The target is archaeal histone A from Candidatus Heimdallarchaeota archaeon LC_3: MSKKGKKAAPAAAKSSRRRSSRSKGQAFASAKVEKLIREAGAFRVSSGAIKALNDLLGERGLEVARYSVEIARNSGRRTIKETDVTLSASK

The starting design is an 83-residue minibinder: SYRRQLEDDVETLRGLARRNPGRFQEVSQIFLKQIAREATPADRGAVEEALRQMRELIREAGVDDPELKREFDALYREFVLNQ

The site is mostly helical, spanning target residues Y67 to K91, with a loop through G76, R77 and K81. The binder's first helix lies along the target's N74, S75, R77, T83 and L87, while its second covers Y67, E70, I71, L87, S90 and K91. All structures and binding outcomes here are computed, not measured.

Q: How does binding respond to L to Y at position 16, R to K at 19 and R to L at 23?

A: It is predicted to suffer. Binder L16 and R19 originally rest on the target's N74 and S75, and R23 forms a salt bridge with its E70. The variant cannot be placed reliably, and no single mutation can be blamed.

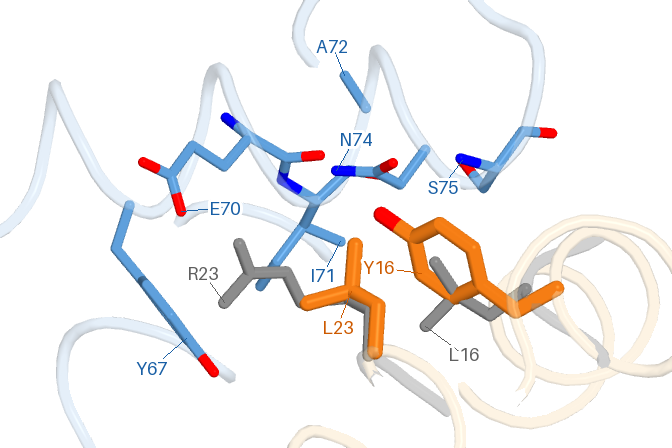
L to Y at 16 and R to L at 23, overlaid on the earlier pose near target E70, N74 and S75, with old side chains gray, new ones orange and target residues blue. The close-ups each come from a single predicted structure, whose polar contacts are dashed; the discussion ignores those that don't recur across predictions.

Q: What does D to F at position 8 do to binding?

A: Predicted binding weakens. The aspartate, in the first helix, only grazes target T83. With the phenylalanine's placement uncertain, the contacts don't explain the loss.

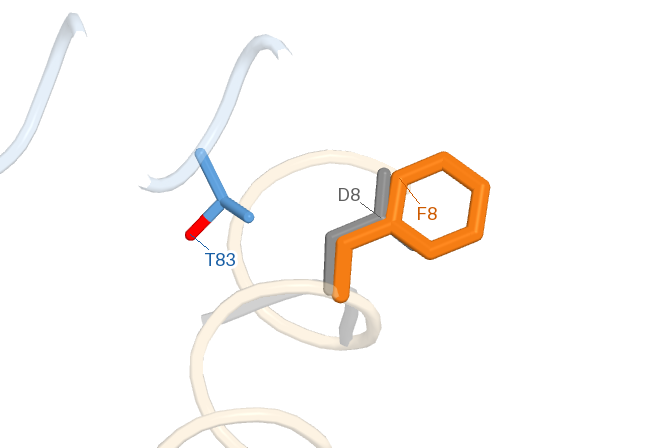
D to F at 8, overlaid on the earlier pose beside target T83.

Q: Does F to I at position 31 outperform the best design so far?

A: No, they are predicted to perform alike, and F31 stays. Its ring sits against target L87. Another hydrophobic side chain may serve as well, though the variant's pose is unclear.

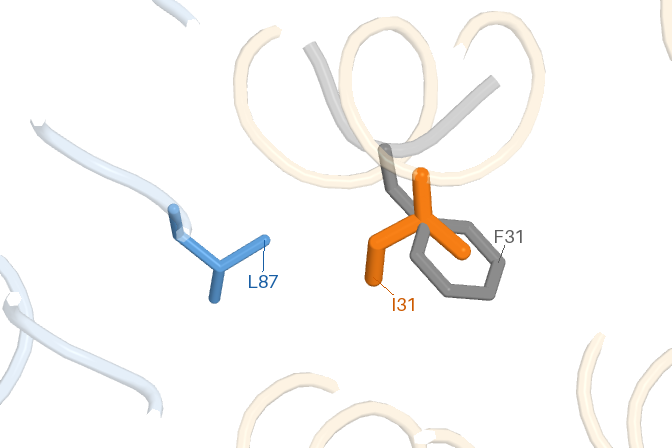
F to I at 31, beside target L87.

Q: Stronger or weaker: D to E at position 8, V to L at 27 and I to V at 30?

A: Weaker, by prediction. Binder V27 originally meets target I71 and L87, while I30 meets Y67, S90 and K91. These mutations preserve chemistry but alter size, so fit may matter, although there is no dependable pose to show where.

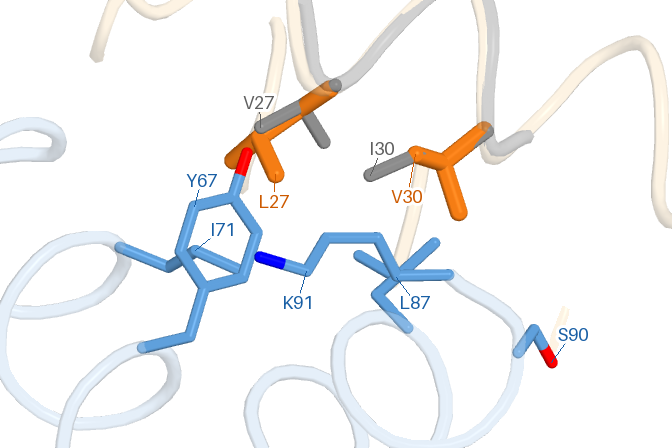
I to V at 30 and V to L at 27, overlaid on the earlier pose near target Y67, I71 and L87.

Q: Is N to D at position 20 a favourable change?

A: No, it is predicted to be unfavourable. This loop asparagine hydrogen-bonds to target N74. Aspartate adds a charge and cannot donate a side-chain hydrogen bond, a plausible cause that the uncertain structure cannot confirm.

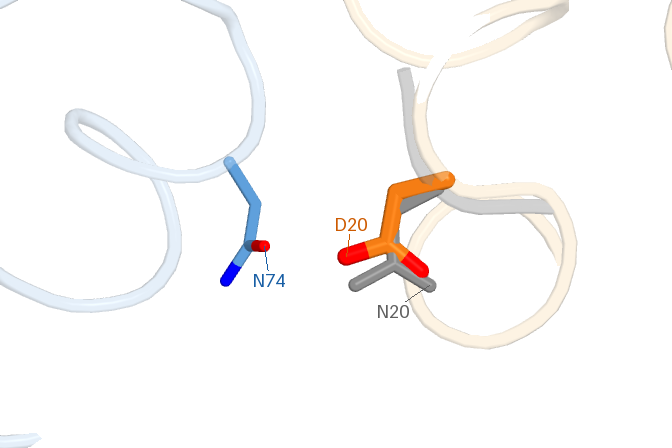
N to D at 20, overlaid on the earlier pose beside target N74.

Q: Gain, loss or neutral: D to T at position 9, T to H at 12 and R to M at 23?

A: Neutral in the prediction, so the starting design stays. The original residues hydrogen-bond to target T83 and R77 and pair with E70, respectively. Those links may be dispensable, or the effects may cancel; the new contacts are unresolved.

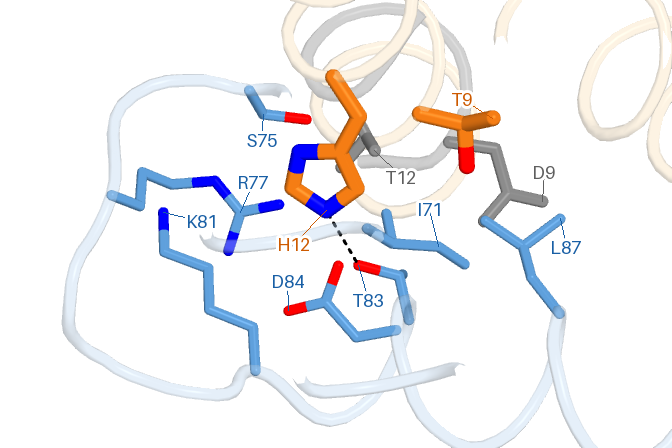
T to H at 12 and D to T at 9, near target R77, T83 and L87.

Q: How does binding fare with D to H at position 8?

A: It is predicted to be impaired. As with phenylalanine, a ring replaces the small acid near target T83 and no trustworthy pose emerges. Bulk may be unwelcome here.

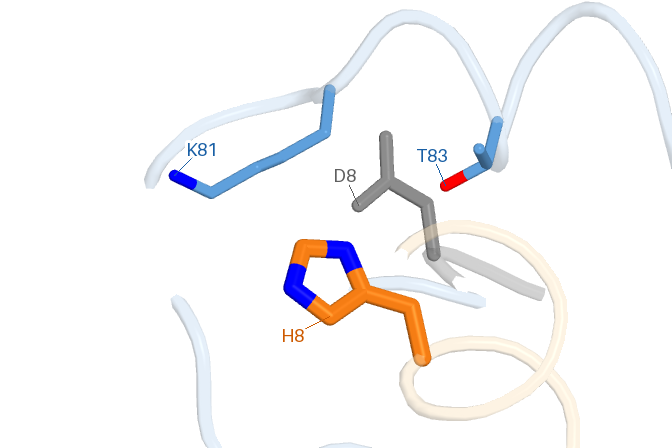
D to H at 8, near target K81 and T83.

Q: What follows from Q to K at position 34?

A: Predicted binding strengthens, and K34 is carried forward. The glutamine, in the second helix, brushes target L87 and S90, while the lysine brushes T86 and S90. Such faint contacts don't account for the gain.

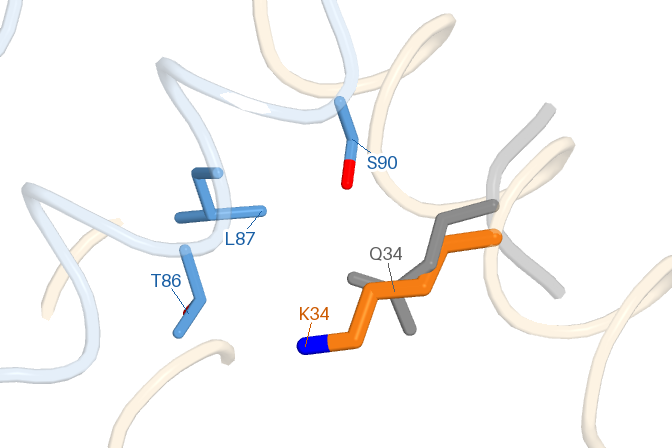
Q to K at 34, near target T86, L87 and S90.

Q: Does E to M at position 26 beat the best design so far?

A: No, it is predicted to underperform. Glutamate hydrogen-bonds to target Y67, whereas methionine hardly reaches it. The tyrosine's hydroxyl probably needs a good acceptor here.

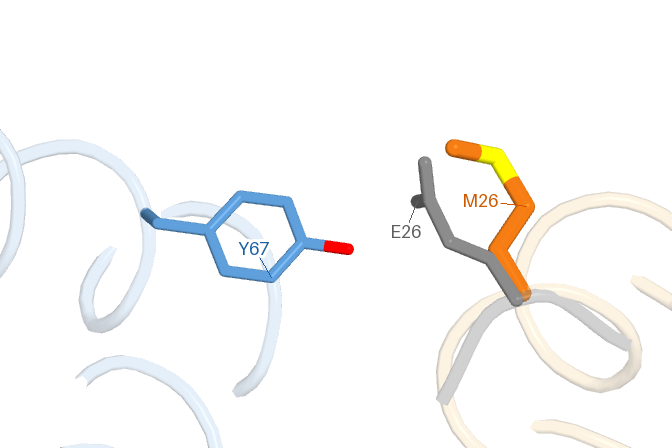
E to M at 26, beside target Y67.

Q: Is binding stronger or weaker with D to V at position 9?

A: Far stronger, as modelled, and V9 is kept. Aspartate hydrogen-bonds to target T83 and lies against L87; valine nestles against both. Binder Q5 and K34 gain packing on target T83 and T86, respectively, though T12 loses a backbone hydrogen bond to S75. Removing a charge beside greasy L87 may be worth more than the lost bonds.

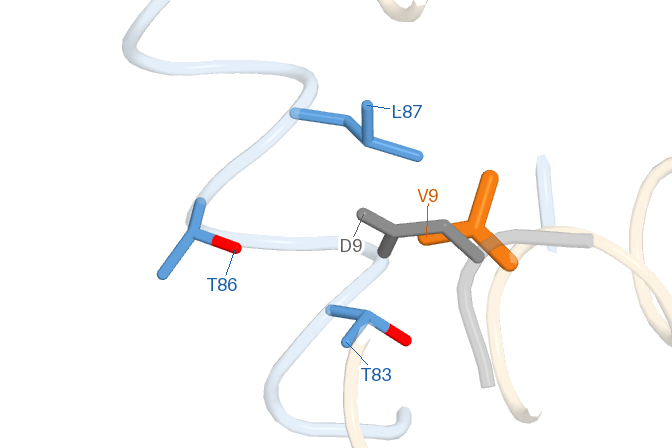
D to V at 9, near target T83, T86 and L87.

Q: Would V to A at position 27 help binding?

A: No, it is expected to hurt. Valine presses against target I71, while alanine only skims Y67 and L87, and binder R23 loses its packing on Y67. The shorter side chain probably leaves a hydrophobic gap.

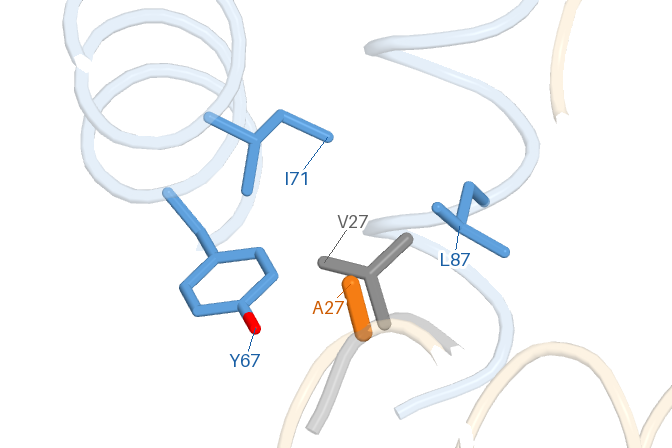
V to A at 27, near target Y67, I71 and L87.

Q: Is R to N at position 19 a gain, a loss or neutral?

A: It is computed to be neutral, and R19 stays. Arginine lies along target N74, S75 and G76, whereas asparagine hydrogen-bonds to the backbone of N74, apparently an even trade.

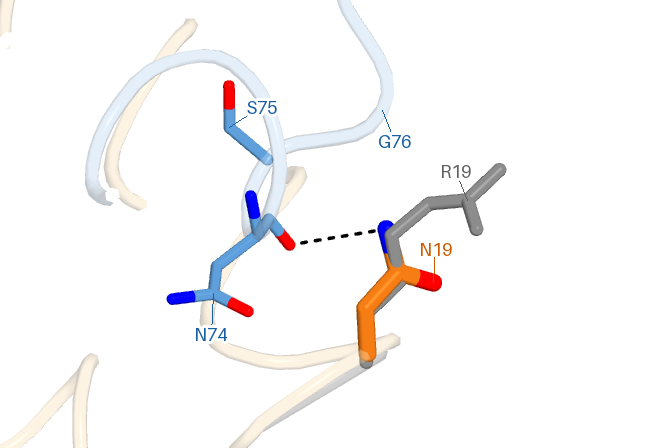
R to N at 19, near target N74, S75 and G76.

Q: What is the outcome of L to A at position 16, R to M at 19 and I to E at 30?

A: Predicted binding is badly impaired, with no reliable pose. Alanine offers less surface to target N74 and S75, and glutamate puts a charge where isoleucine meets Y67 and L87. Either could hurt, but neither is separated from the other or from the methionine.

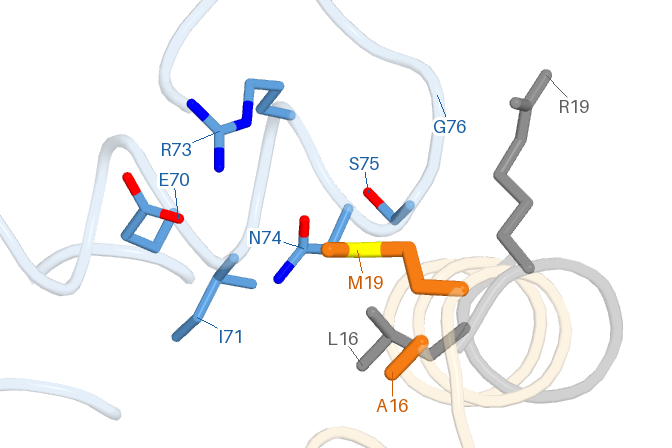
R to M at 19 and L to A at 16, overlaid on the earlier pose near target N74, S75 and G76.

Q: What effect does D to W at position 8 have?

A: Modelled binding becomes far weaker. The aspartate by now rests on target T83; tryptophan spreads over R77, K81 and T83 and hydrogen-bonds to T83. The added contacts don't explain the loss, but it fits the poor showing of larger residues here.

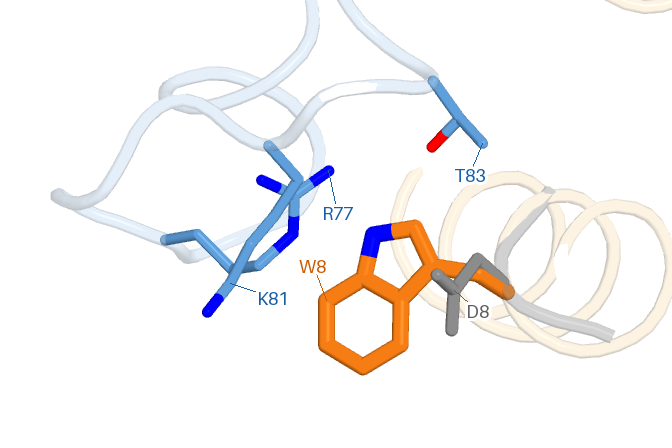
D to W at 8, near target R77, K81 and T83.

Q: Does G to V at position 15 improve on the best design so far?

A: No, it is predicted to do worse. Glycine scarcely meets target N74 and S75. Valine leans on S75, but binder R19 loses its packing on target G76, suggesting crowding beside the loop.

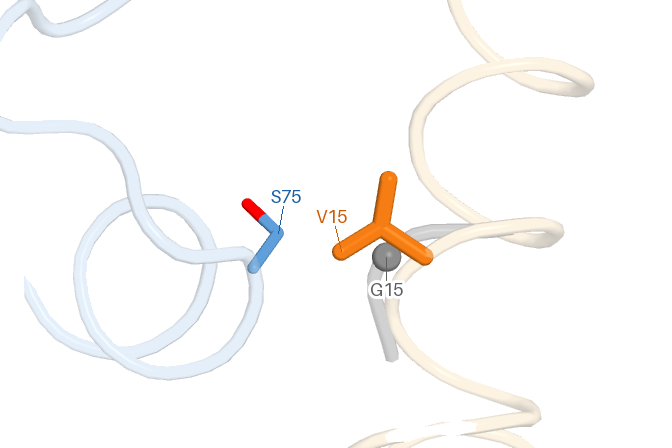
G to V at 15, beside target S75.

Q: Stronger or weaker: D to W at position 8, R to H at 23 and E to M at 26?

A: Far weaker, by prediction. W8 meets target K81, H23 trades the E70 salt bridge for packing and a hydrogen bond to target N74, and M26 gives up the bond to Y67. Binder I30 and K34 also lose packing. Since W8 and M26 each hurt alone, the histidine need not be at fault.

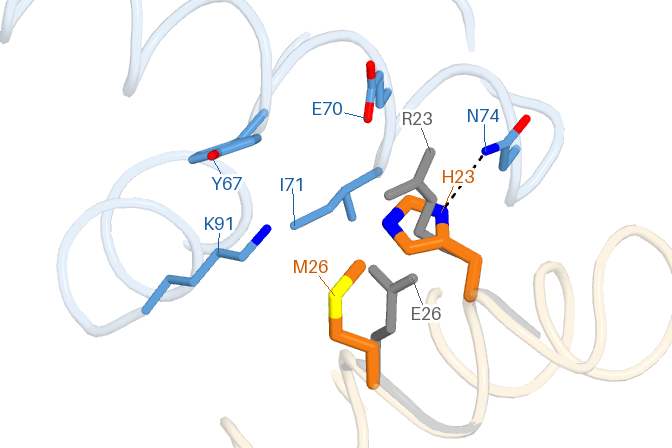
R to H at 23 and E to M at 26, near target Y67, E70, N74 and K91.

Q: Is V to M at position 27 good for binding?

A: No, it is predicted to be very unfavourable. Methionine keeps target I71 and adds Y67 and L87, and binder R23 gains a hydrogen bond to Y67. Yet binder I30 and K34 lose their packing on target Y67 and T86, so the longer side chain may disturb how the second helix sits.

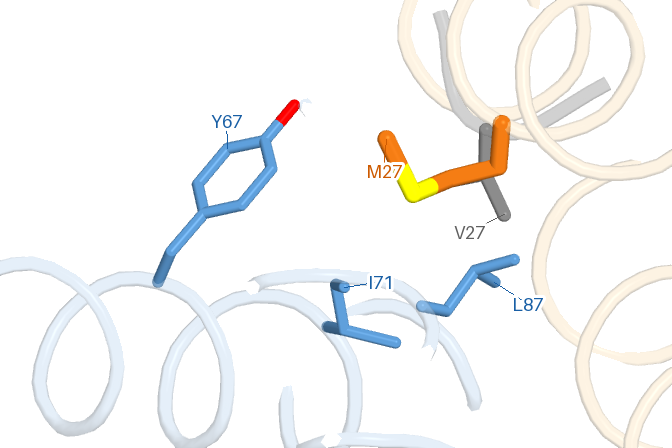
V to M at 27, near target Y67, I71 and L87.

Q: Gain, loss or neutral: L to I at position 16?

A: Neutral, as computed, so it is not adopted here. Both isomers lie against target N74 and S75. Binder T12 regains its backbone hydrogen bond to S75 without evident benefit.

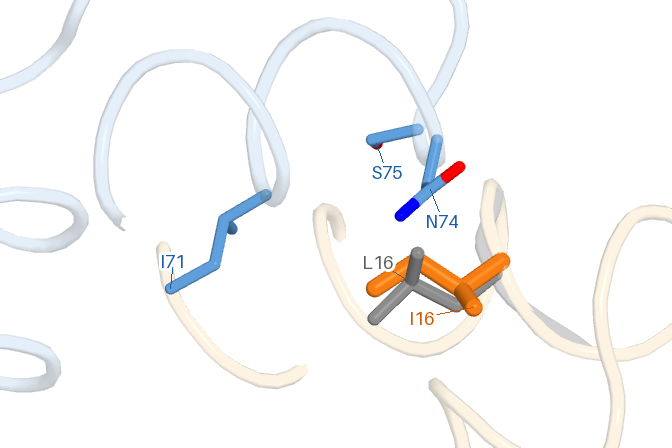
L to I at 16, near target I71, N74 and S75.

Q: How does binding respond to L to I at position 16, R to F at 23 and Q to I at 29?

A: It is predicted to improve, and all three are kept. F23 gives up the salt bridge but covers target Y67, E70, I71 and N74. I16 keeps leucine's contacts, and position 29 has no lasting contact before or after. Binder V27 shifts from target I71 to L87, K34 gains packing on L87 as V9 loses it, and T12 recovers its bond to S75. With I16 neutral alone, the ring is a plausible contributor, but no variant isolates it.

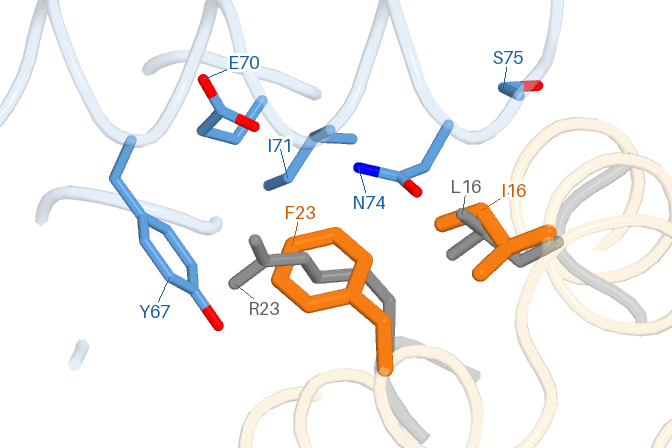
R to F at 23 and L to I at 16, near target Y67, E70, I71, N74 and S75.

The best design overall carries V9, I16, F23, I29 and K34, and is predicted to bind far better than the start, with a confidently modelled interface: SYRRQLEDVVETLRGIARRNPGFFQEVSIIFLKKIAREATPADRGAVEEALRQMRELIREAGVDDPELKREFDALYREFVLNQ

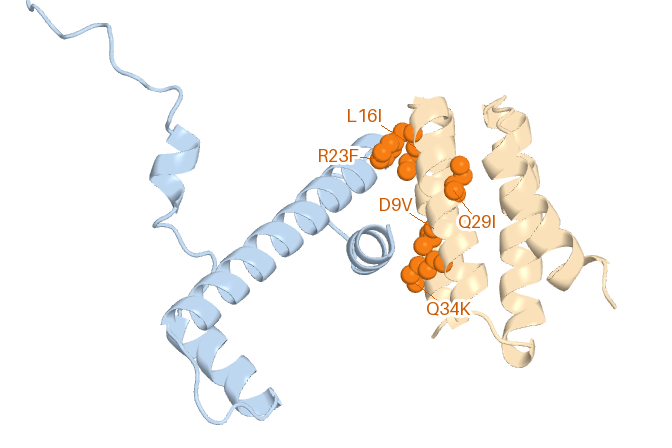
The final complex, with the target pale blue, the binder pale orange and side chains that differ from the start as orange spheres.

For this target, the predictions favour well-fitted hydrophobic packing edged with hydrogen bonds. On the binder's first helix, that means valine at 9 against target T83, leucine or isoleucine at 16 against N74 and S75, and arginine or asparagine at 19. On the second, it means valine at 27, with I30 and a hydrophobic residue at 31 around target L87, and lysine at 34. Phenylalanine at 23, over target Y67 and I71, belongs to the best combination, so the salt bridge to E70 appears optional.

The predictions also favour keeping binder N20 and E26 as hydrogen-bond partners for target N74 and Y67. They argue against bulky rings at 8, valine in place of glycine at 15, and either shrinking or lengthening the side chain at 27, even when the replacement touches more of the target.